Q: A tyrosine, the middle of three in a row, sits on a loop of a glutaredoxin from Porcincola intestinalis, and a nanobody is modelled against it.

The target is: MKQVKAFILSGCPYCKKARLAYNELCENNASYREVPVDWILEDQQPDIADQYDYYYTPTMYVDEQKVYESHPGQTYEEIRDEVEKVLKAALA

The starting binder is: EVQLVESGGGVVQPGGSLRLSCVASRIILSLVDVAWYRQTPGNQRDWLATIYVDGSTKYADSVKGRFTVSRDNAKNTVYLQMNSLRPEDTALYYCRDLYYQYWGQGTLVTVSS

Co-folded model of the target and the binder:
């Protein structure tokens, strides 16, 4: 089972939506709860975040490969679909 | 459409100073946290400084004491004052709003003799 690193910012509305989507997905599918997810706050750990090649949060890596990077204007449903893709990639 | 525009870059000798400006349209910068980053070709961006909505600031160790971030709400502008510049400060400098996550296009700073 692969590890997920999820880079976020404290005040980011897309990050709040990604967290909500993660919770919804895990409530509806117990297998998703088994995926280890490390939620990394860029604004608290910039030294870690600077090692990764992203520009928008949330950005999610599965075993150090970027699977999802946000962009301005994403809807909840779009974010949920991307978070599910990340969880599926980690279970593969 | 939201735009962040950096300016104030240029060529400066080591030990010199520059002040960068980040001017926004269609967002109010006093309502969001704003950060400065820099990037060289082939490398990931580096965080430099953040100014928060409450006016507090935070700096990366590499620039602490040399760089100062500030805000002028009347001009919808955030500044980065860069003092004691070194050749390793040569980079493309960006501002970013940390809420809506718009980036500017960057302003080039070159520190060379």
């Amino acid at each position: 089972m692969k590890q997920v690193k999820a880079f976020i910012l404290s005040g980011c509305p897309y990050c709040k939506k990604a967290r909500l989507a993660y919770n919804e997905l895990c409530e509806n599918n117990a297998s998703y709860r088994e995926v280890p997810v490390d939620w990394i706050l860029e604004d608290q750990q910039p030294d870690i975040a600077d090692q990764y090649d992203y520009y928008y949060t949330p950005t999610m890596y599965v075993d150090e490969q970027k699977v999802y990077e946000s962009h301005p204007g994403q809807t909840y449903e779009e974010i949920r679909d991307e978070v599910e893709k990340v969880l599926k990639a980690a279970l593969a | 459409e939201v735009q962040l525009v950096e300016s104030g870059g240029g060529v400066v000798q080591p030990g010199g100073s520059l002040r960068l400006s980040c001017v926004a349209s269609r967002i109010i910068l006093s309502l969001v946290d704003v950060a400065w980053y820099r990037q060289t070709p082939g490398n990931q961006r580096d965080w430099l400084a953040t100014i928060y909505v409450d006016g507090s600031t935070k700096y990366a160790d590499s620039v602490k004491g040399r760089f100062t971030v500030s805000r002028d709400n009347a001009k919808n502008t955030v500044y980065l004052q860069m003092n004691s510049l070194r050749p390793e400060d040569t980079a493309l400098y960006y501002c970013r709003d940390l809420y809506y996550q718009y980036w500017g296009q960057g302003t080039l700073v070159t520190v060379s003799s």

How do they meet?

A: That tyrosine is the target's Y55, touched by binder Q39, R45, R96 and W103. Binder Y37, R45 and R96 converge on the target's acidic E42, while CDR3 runs past target L9, P13, Y56 and T57. Numbering is sequential along each chain, not by an antibody scheme. All structures and binding effects here come from computation, not laboratory measurement.

Q: Swaps are in the binder, each variant building on the incumbent, the best design so far. Can Y99P/Q101K out-bind the start?

A: No, it is predicted to fall far short, with no reliable pose. In CDR3, Y99 rests on target G11 and P13, and Q101 lies against target Y56 and T57, hydrogen-bonding to the latter. Proline may distort the loop and lysine may spoil those bonds, but their effects cannot be separated.

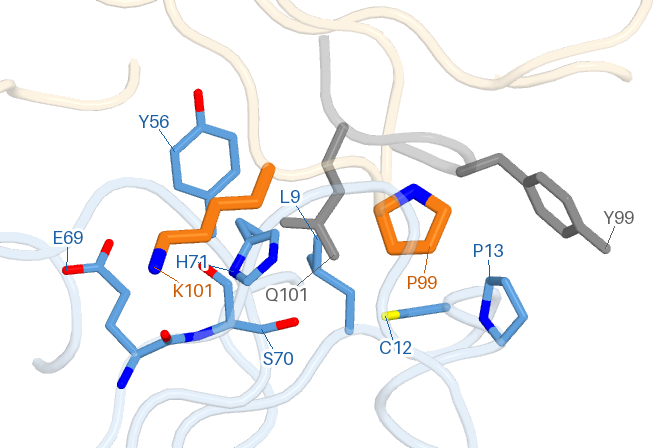
Y99P/Q101K laid onto the earlier pose near target P13 and Y56, with old side chains gray, new ones orange and target residues blue. Each close-up shows one of several predicted models, with close polar atoms joined by dashes; a bond that most other predictions lack is treated as absent in the text.

Q: Would L31D/L98W be a gain or a loss?

A: A predicted gain, making this the incumbent. In CDR3, L98 touches target L9, whereas the broader tryptophan also reaches target D43. That extra surface plausibly helps, although binder R45 loses a hydrogen bond to the backbone of target Y52. Position 31, in CDR1, has no lasting contact either way, yet a contribution from it cannot be excluded.

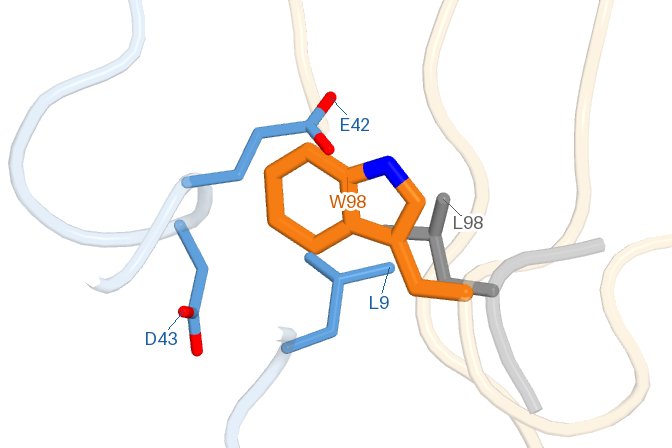
L98W beside target L9, E42 and D43.

Q: Is W98Y/Q101N going to bind worse?

A: Yes, worse in the prediction. Tyrosine still covers target L9 and D43. The shorter asparagine keeps target Y56 and a hydrogen bond to T57, but loses the packing on T57 and the bond to its backbone. New hydrogen bonds form elsewhere, while binder D33 comes near the like-charged target D43. Lost reach at 101 is one possible cause.

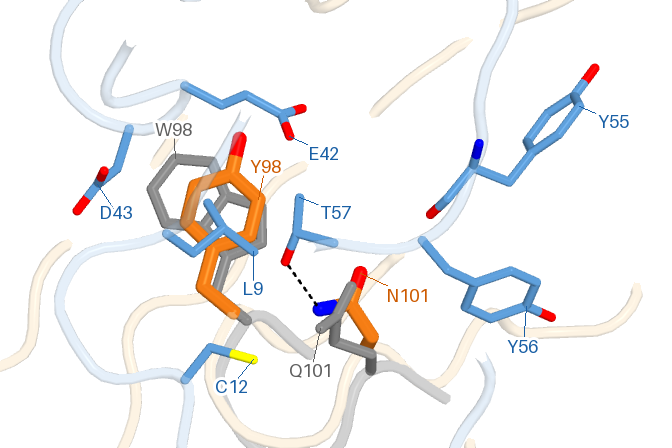
W98Y/Q101N among target L9, D43, Y56 and T57.

Q: Predict the consequence of W98K for target engagement.

A: Probably much weaker engagement. Lysine still touches target L9 and even forms a salt bridge with D43, but binder R45 loses its salt bridge to target D50 and its hydrogen bond to the backbone of target A49. An exposed charge pair pays a price for shedding water, and here it seems a poor substitute for a broad ring.

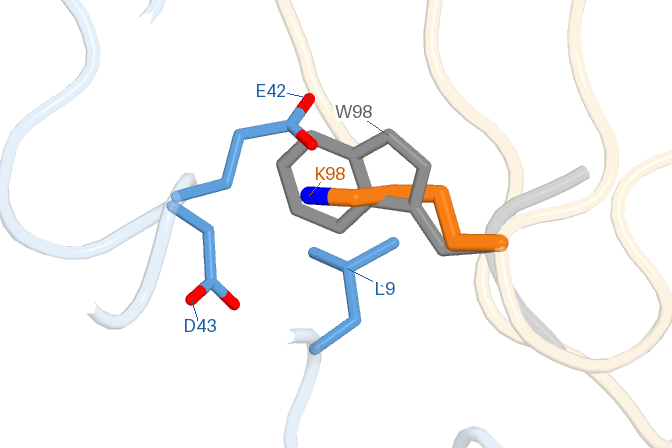
W98K near target L9, E42 and D43.

Q: Does K58G/Q101L reduce affinity?

A: Yes, predicted affinity drops sharply, and no trustworthy pose emerges. K58, in CDR2, only grazes target D43, Q44 and P46 in the incumbent. Glycine removes its positive charge, while leucine at 101 has no side-chain group to hydrogen-bond with target T57. Either could be responsible.

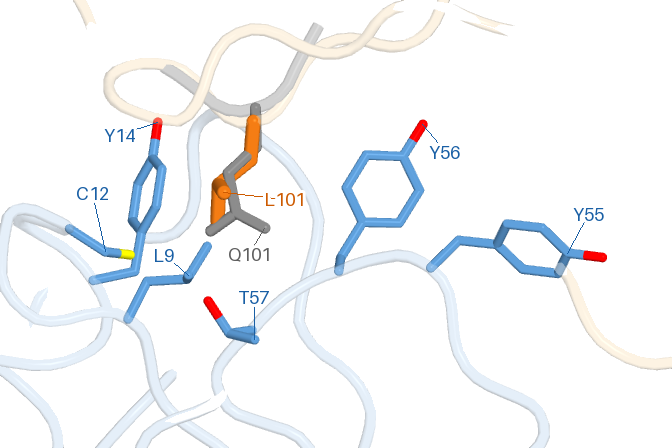
Q101L laid onto the earlier pose near target Y55, Y56 and T57.

Q: Can K58V out-bind the incumbent?

A: No, it is predicted to fall far short, without a dependable pose. The lysine's light contacts hardly explain that. Its long, positive side chain may suit the acidic surroundings of target D43 in a way that short, nonpolar valine cannot.

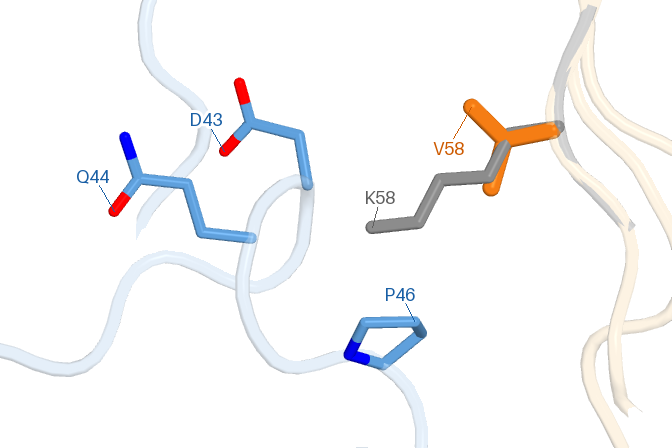
K58V laid onto the earlier pose near target D43, Q44 and P46.

Q: Would K58H/Q101L be a gain or a loss?

A: A large predicted loss, with the binder's placement uncertain. Histidine is shorter than lysine and mostly neutral, so it may be no better a partner for target D43. Leucine again removes the amide that bonds to target T57, so histidine cannot be judged alone.

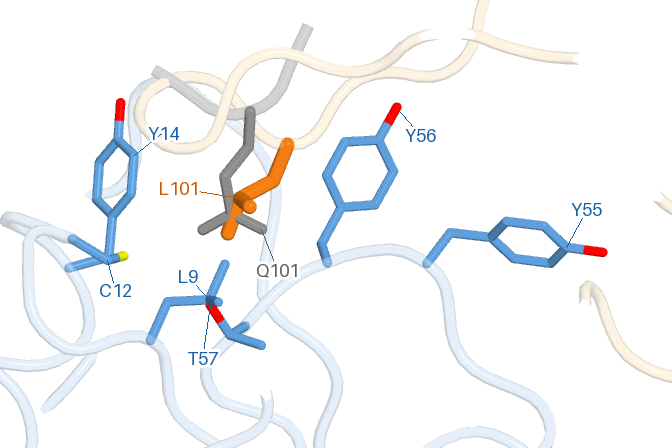
Q101L laid onto the earlier pose beside target Y14, Y56 and T57.

Q: Is R96V going to bind worse?

A: Yes, far worse by the prediction, which finds no convincing pose. R96, in CDR3, forms a salt bridge with target E42 and a hydrogen bond to the backbone of target Y55. Valine's side chain can do neither, which suggests that the arginine's link between these two loops is central.

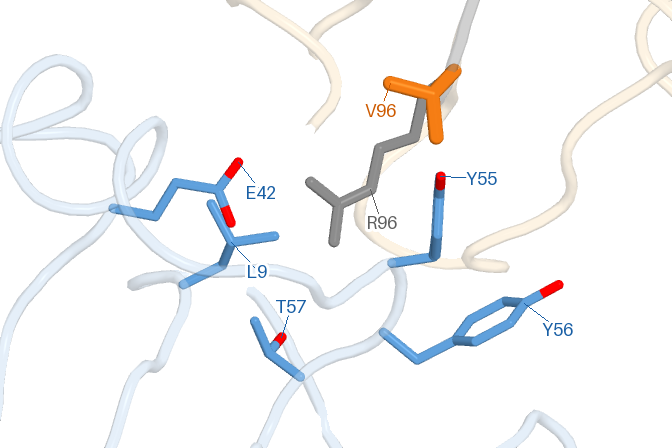
R96V laid onto the earlier pose near target E42 and Y55.

Q: Predict the consequence of W98L/Y100P.

A: Probably much weaker engagement, with no reliable pose. Leucine gives up the ring that spans target L9 and D43. Y100, also in CDR3, merely brushes target Y14 and P72, but proline restricts the backbone and removes its hydrogen-bond donor. Since the start docks with leucine at 98, proline is the stronger suspect.

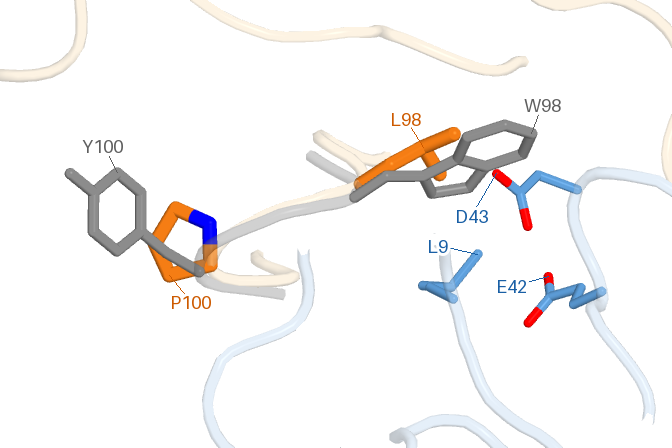
W98L/Y100P with target L9, E42 and D43.

Q: Does Y100M/Q101H reduce affinity?

A: Yes, computed affinity falls steeply, and the pose is unresolved. Methionine replaces the ring near target Y14 and P72 with a flexible chain. Histidine can hydrogen-bond, but its rigid ring may not meet target T57 as glutamine does. Neither swap is isolated.

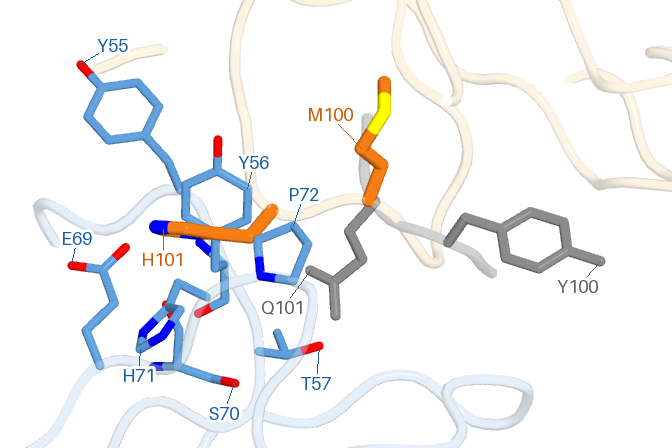
Y100M/Q101H laid onto the earlier pose near target Y56, T57 and P72.

Q: Can Y100F out-bind the incumbent?

A: No, it is predicted to fall far short, again lacking a credible pose. Only a hydroxyl is removed, from a residue that scarcely meets target Y14 and P72. The contacts do not explain this, though a polar group on the ring might help set the loop's shape.

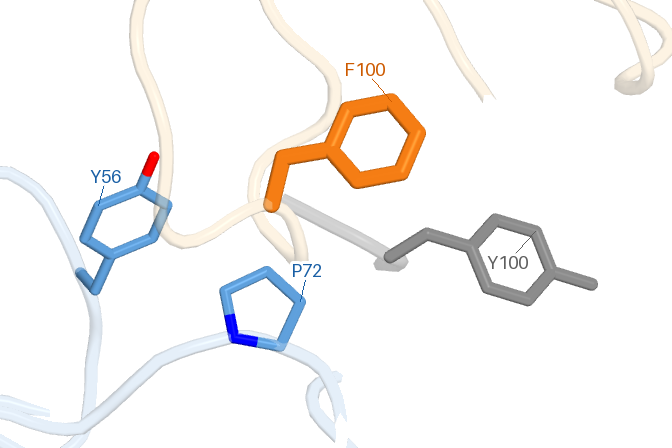
Y100F laid onto the earlier pose near target Y56 and P72.

Q: Would R96Y/Y100N be a gain or a loss?

A: A large predicted loss, with no settled placement. Tyrosine lacks the charge that pairs R96 with target E42, and asparagine removes the ring near target Y14. Given the valine result at 96, losing the arginine may be enough.

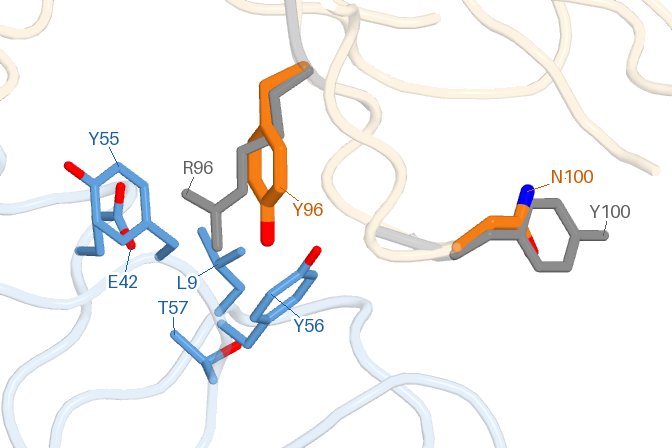
R96Y/Y100N laid onto the earlier pose near target E42, Y55 and T57.

Q: Is Y99T going to bind worse?

A: No, it is predicted to bind better and becomes the incumbent. Tyrosine lies against target G11 and P13, whereas threonine only skims the stretch from G11 to Y14. Meanwhile binder Y100 comes to rest on target P13. A smaller residue at 99 apparently lets its neighbour settle in.

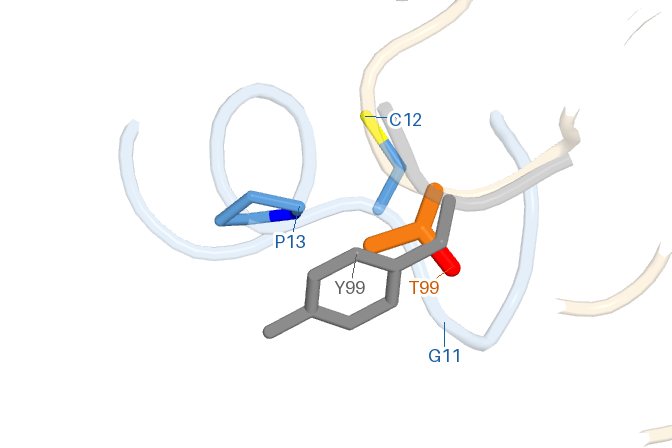
Y99T beside target G11, C12 and P13.

Q: With T99 in place, predict the consequence of W98L/Y100P.

A: Probably much weaker engagement, and still no dependable pose. The pair now removes both the tryptophan on target L9 and D43 and the tyrosine on target P13. Threonine at 99 does not rescue it, perhaps because proline still constrains the loop.

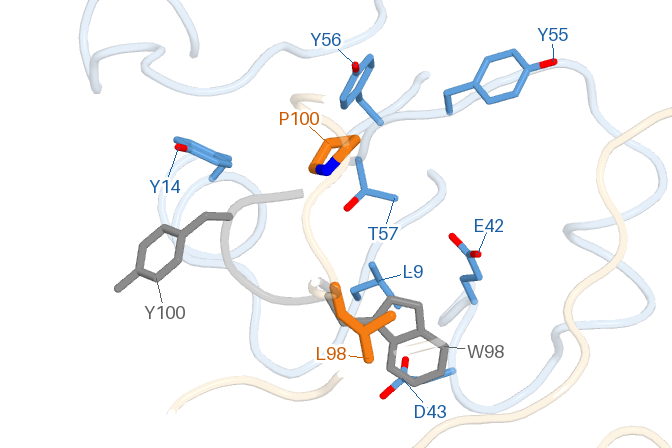
W98L/Y100P laid onto the earlier pose near target L9, Y14 and D43.

Q: Does V53T/Y100W reduce affinity?

A: No, predicted affinity rises, and this is the new incumbent. Tyrosine at 100 covers target P13, while tryptophan covers Y14 too, and aromatic faces suit both proline and tyrosine rings. Binder T99 now packs against P13 and K58 hydrogen-bonds to the backbone of target D43, although Q101 loses its packing on target T57. Position 53, in CDR2, has no persistent contact before or after, so tryptophan is the likelier contributor, though it is not tested alone.

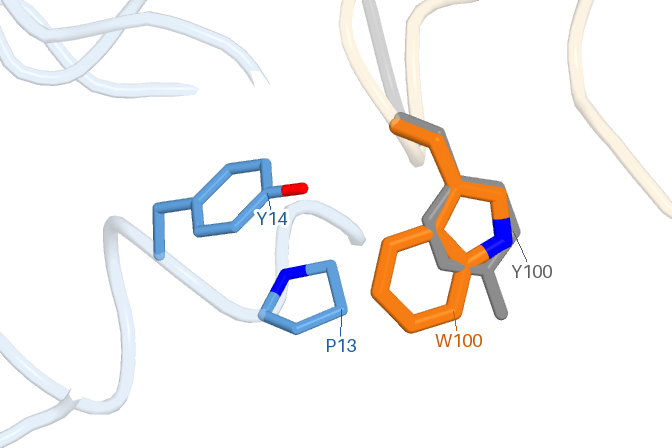
Y100W beside target P13 and Y14.

Q: Can Y52V out-bind the incumbent?

A: No, it is predicted to fall far short. Binder Y52, in CDR2, just grazes target D43, and valine keeps no steady contact. The pose shifts: binder Q39 loses its packing on target Y55, binder Q44 leaves the target's own Y52, and R45 loses a hydrogen bond to target Y54. The ring may therefore support the binding orientation indirectly.

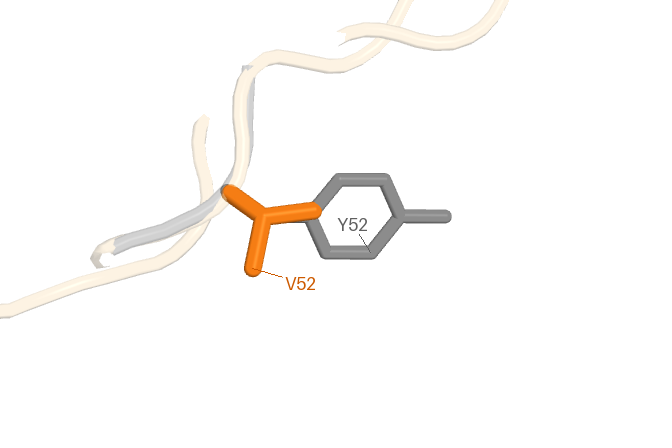
Y52V, with the old binder laid onto the new pose and no target residue close enough to draw.

Q: Would R96Y/T99W be a gain or a loss?

A: A large predicted loss, with no trustworthy pose. Tyrosine again removes the charge facing target E42. Tryptophan puts bulk back where threonine fits against target P13 and could crowd binder W100, but the missing arginine alone might account for the result.

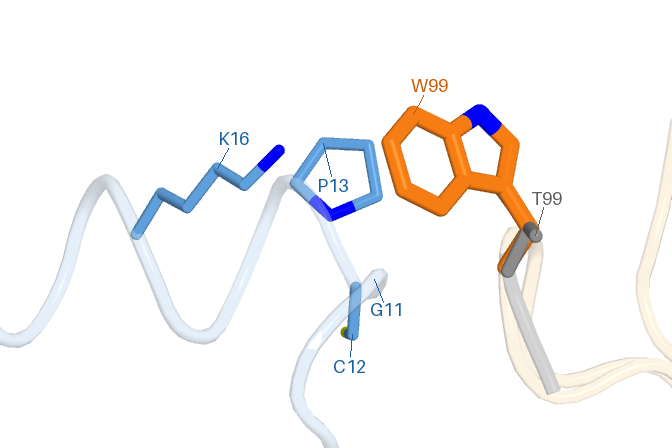
T99W laid onto the earlier pose near target G11, P13 and K16.

Q: Which design is best overall?

A: The one carrying L31D/V53T/L98W/Y99T/Y100W. It is predicted to bind far better than the start, and its interface is modelled with confidence.

Its sequence is: EVQLVESGGGVVQPGGSLRLSCVASRIILSDVDVAWYRQTPGNQRDWLATIYTDGSTKYADSVKGRFTVSRDNAKNTVYLQMNSLRPEDTALYYCRDWTWQYWGQGTLVTVSS

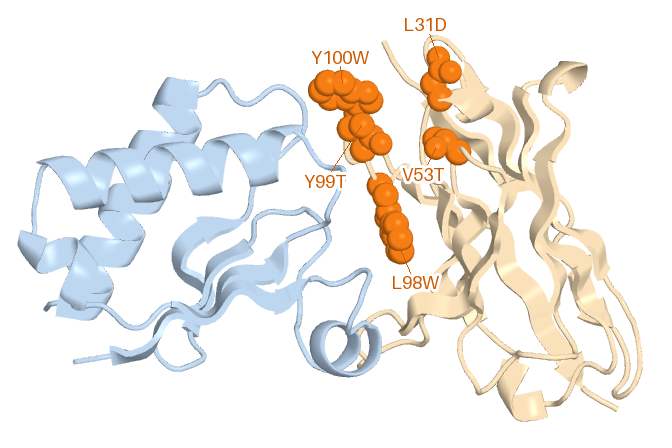
The whole final complex, with the target pale blue, the binder pale orange and side chains that differ from the start as orange spheres.

Q: What does this target want from a binder?

A: The predictions favor positive charge facing its acidic patch: binder R96 on target E42, R45 on E42 and D50, and a lysine at 58 near D43. Binder framework residues Y37, Q39, R45, W47 and W103 line the stretch from target E42 to Y56, though none is varied here.

In CDR3 they favor a broad ring at 98 over target L9 and D43, a small residue such as threonine at 99, and tryptophan at 100 over target P13 and Y14. Glutamine at 101 appears to have the right reach for target T57, although every replacement comes with a second swap.

They argue against neutral residues at binder 58 and 96, lysine at 98, phenylalanine at 100, valine at 52 and, less certainly, proline at 99 or 100. Light contact does not make a position safe to change.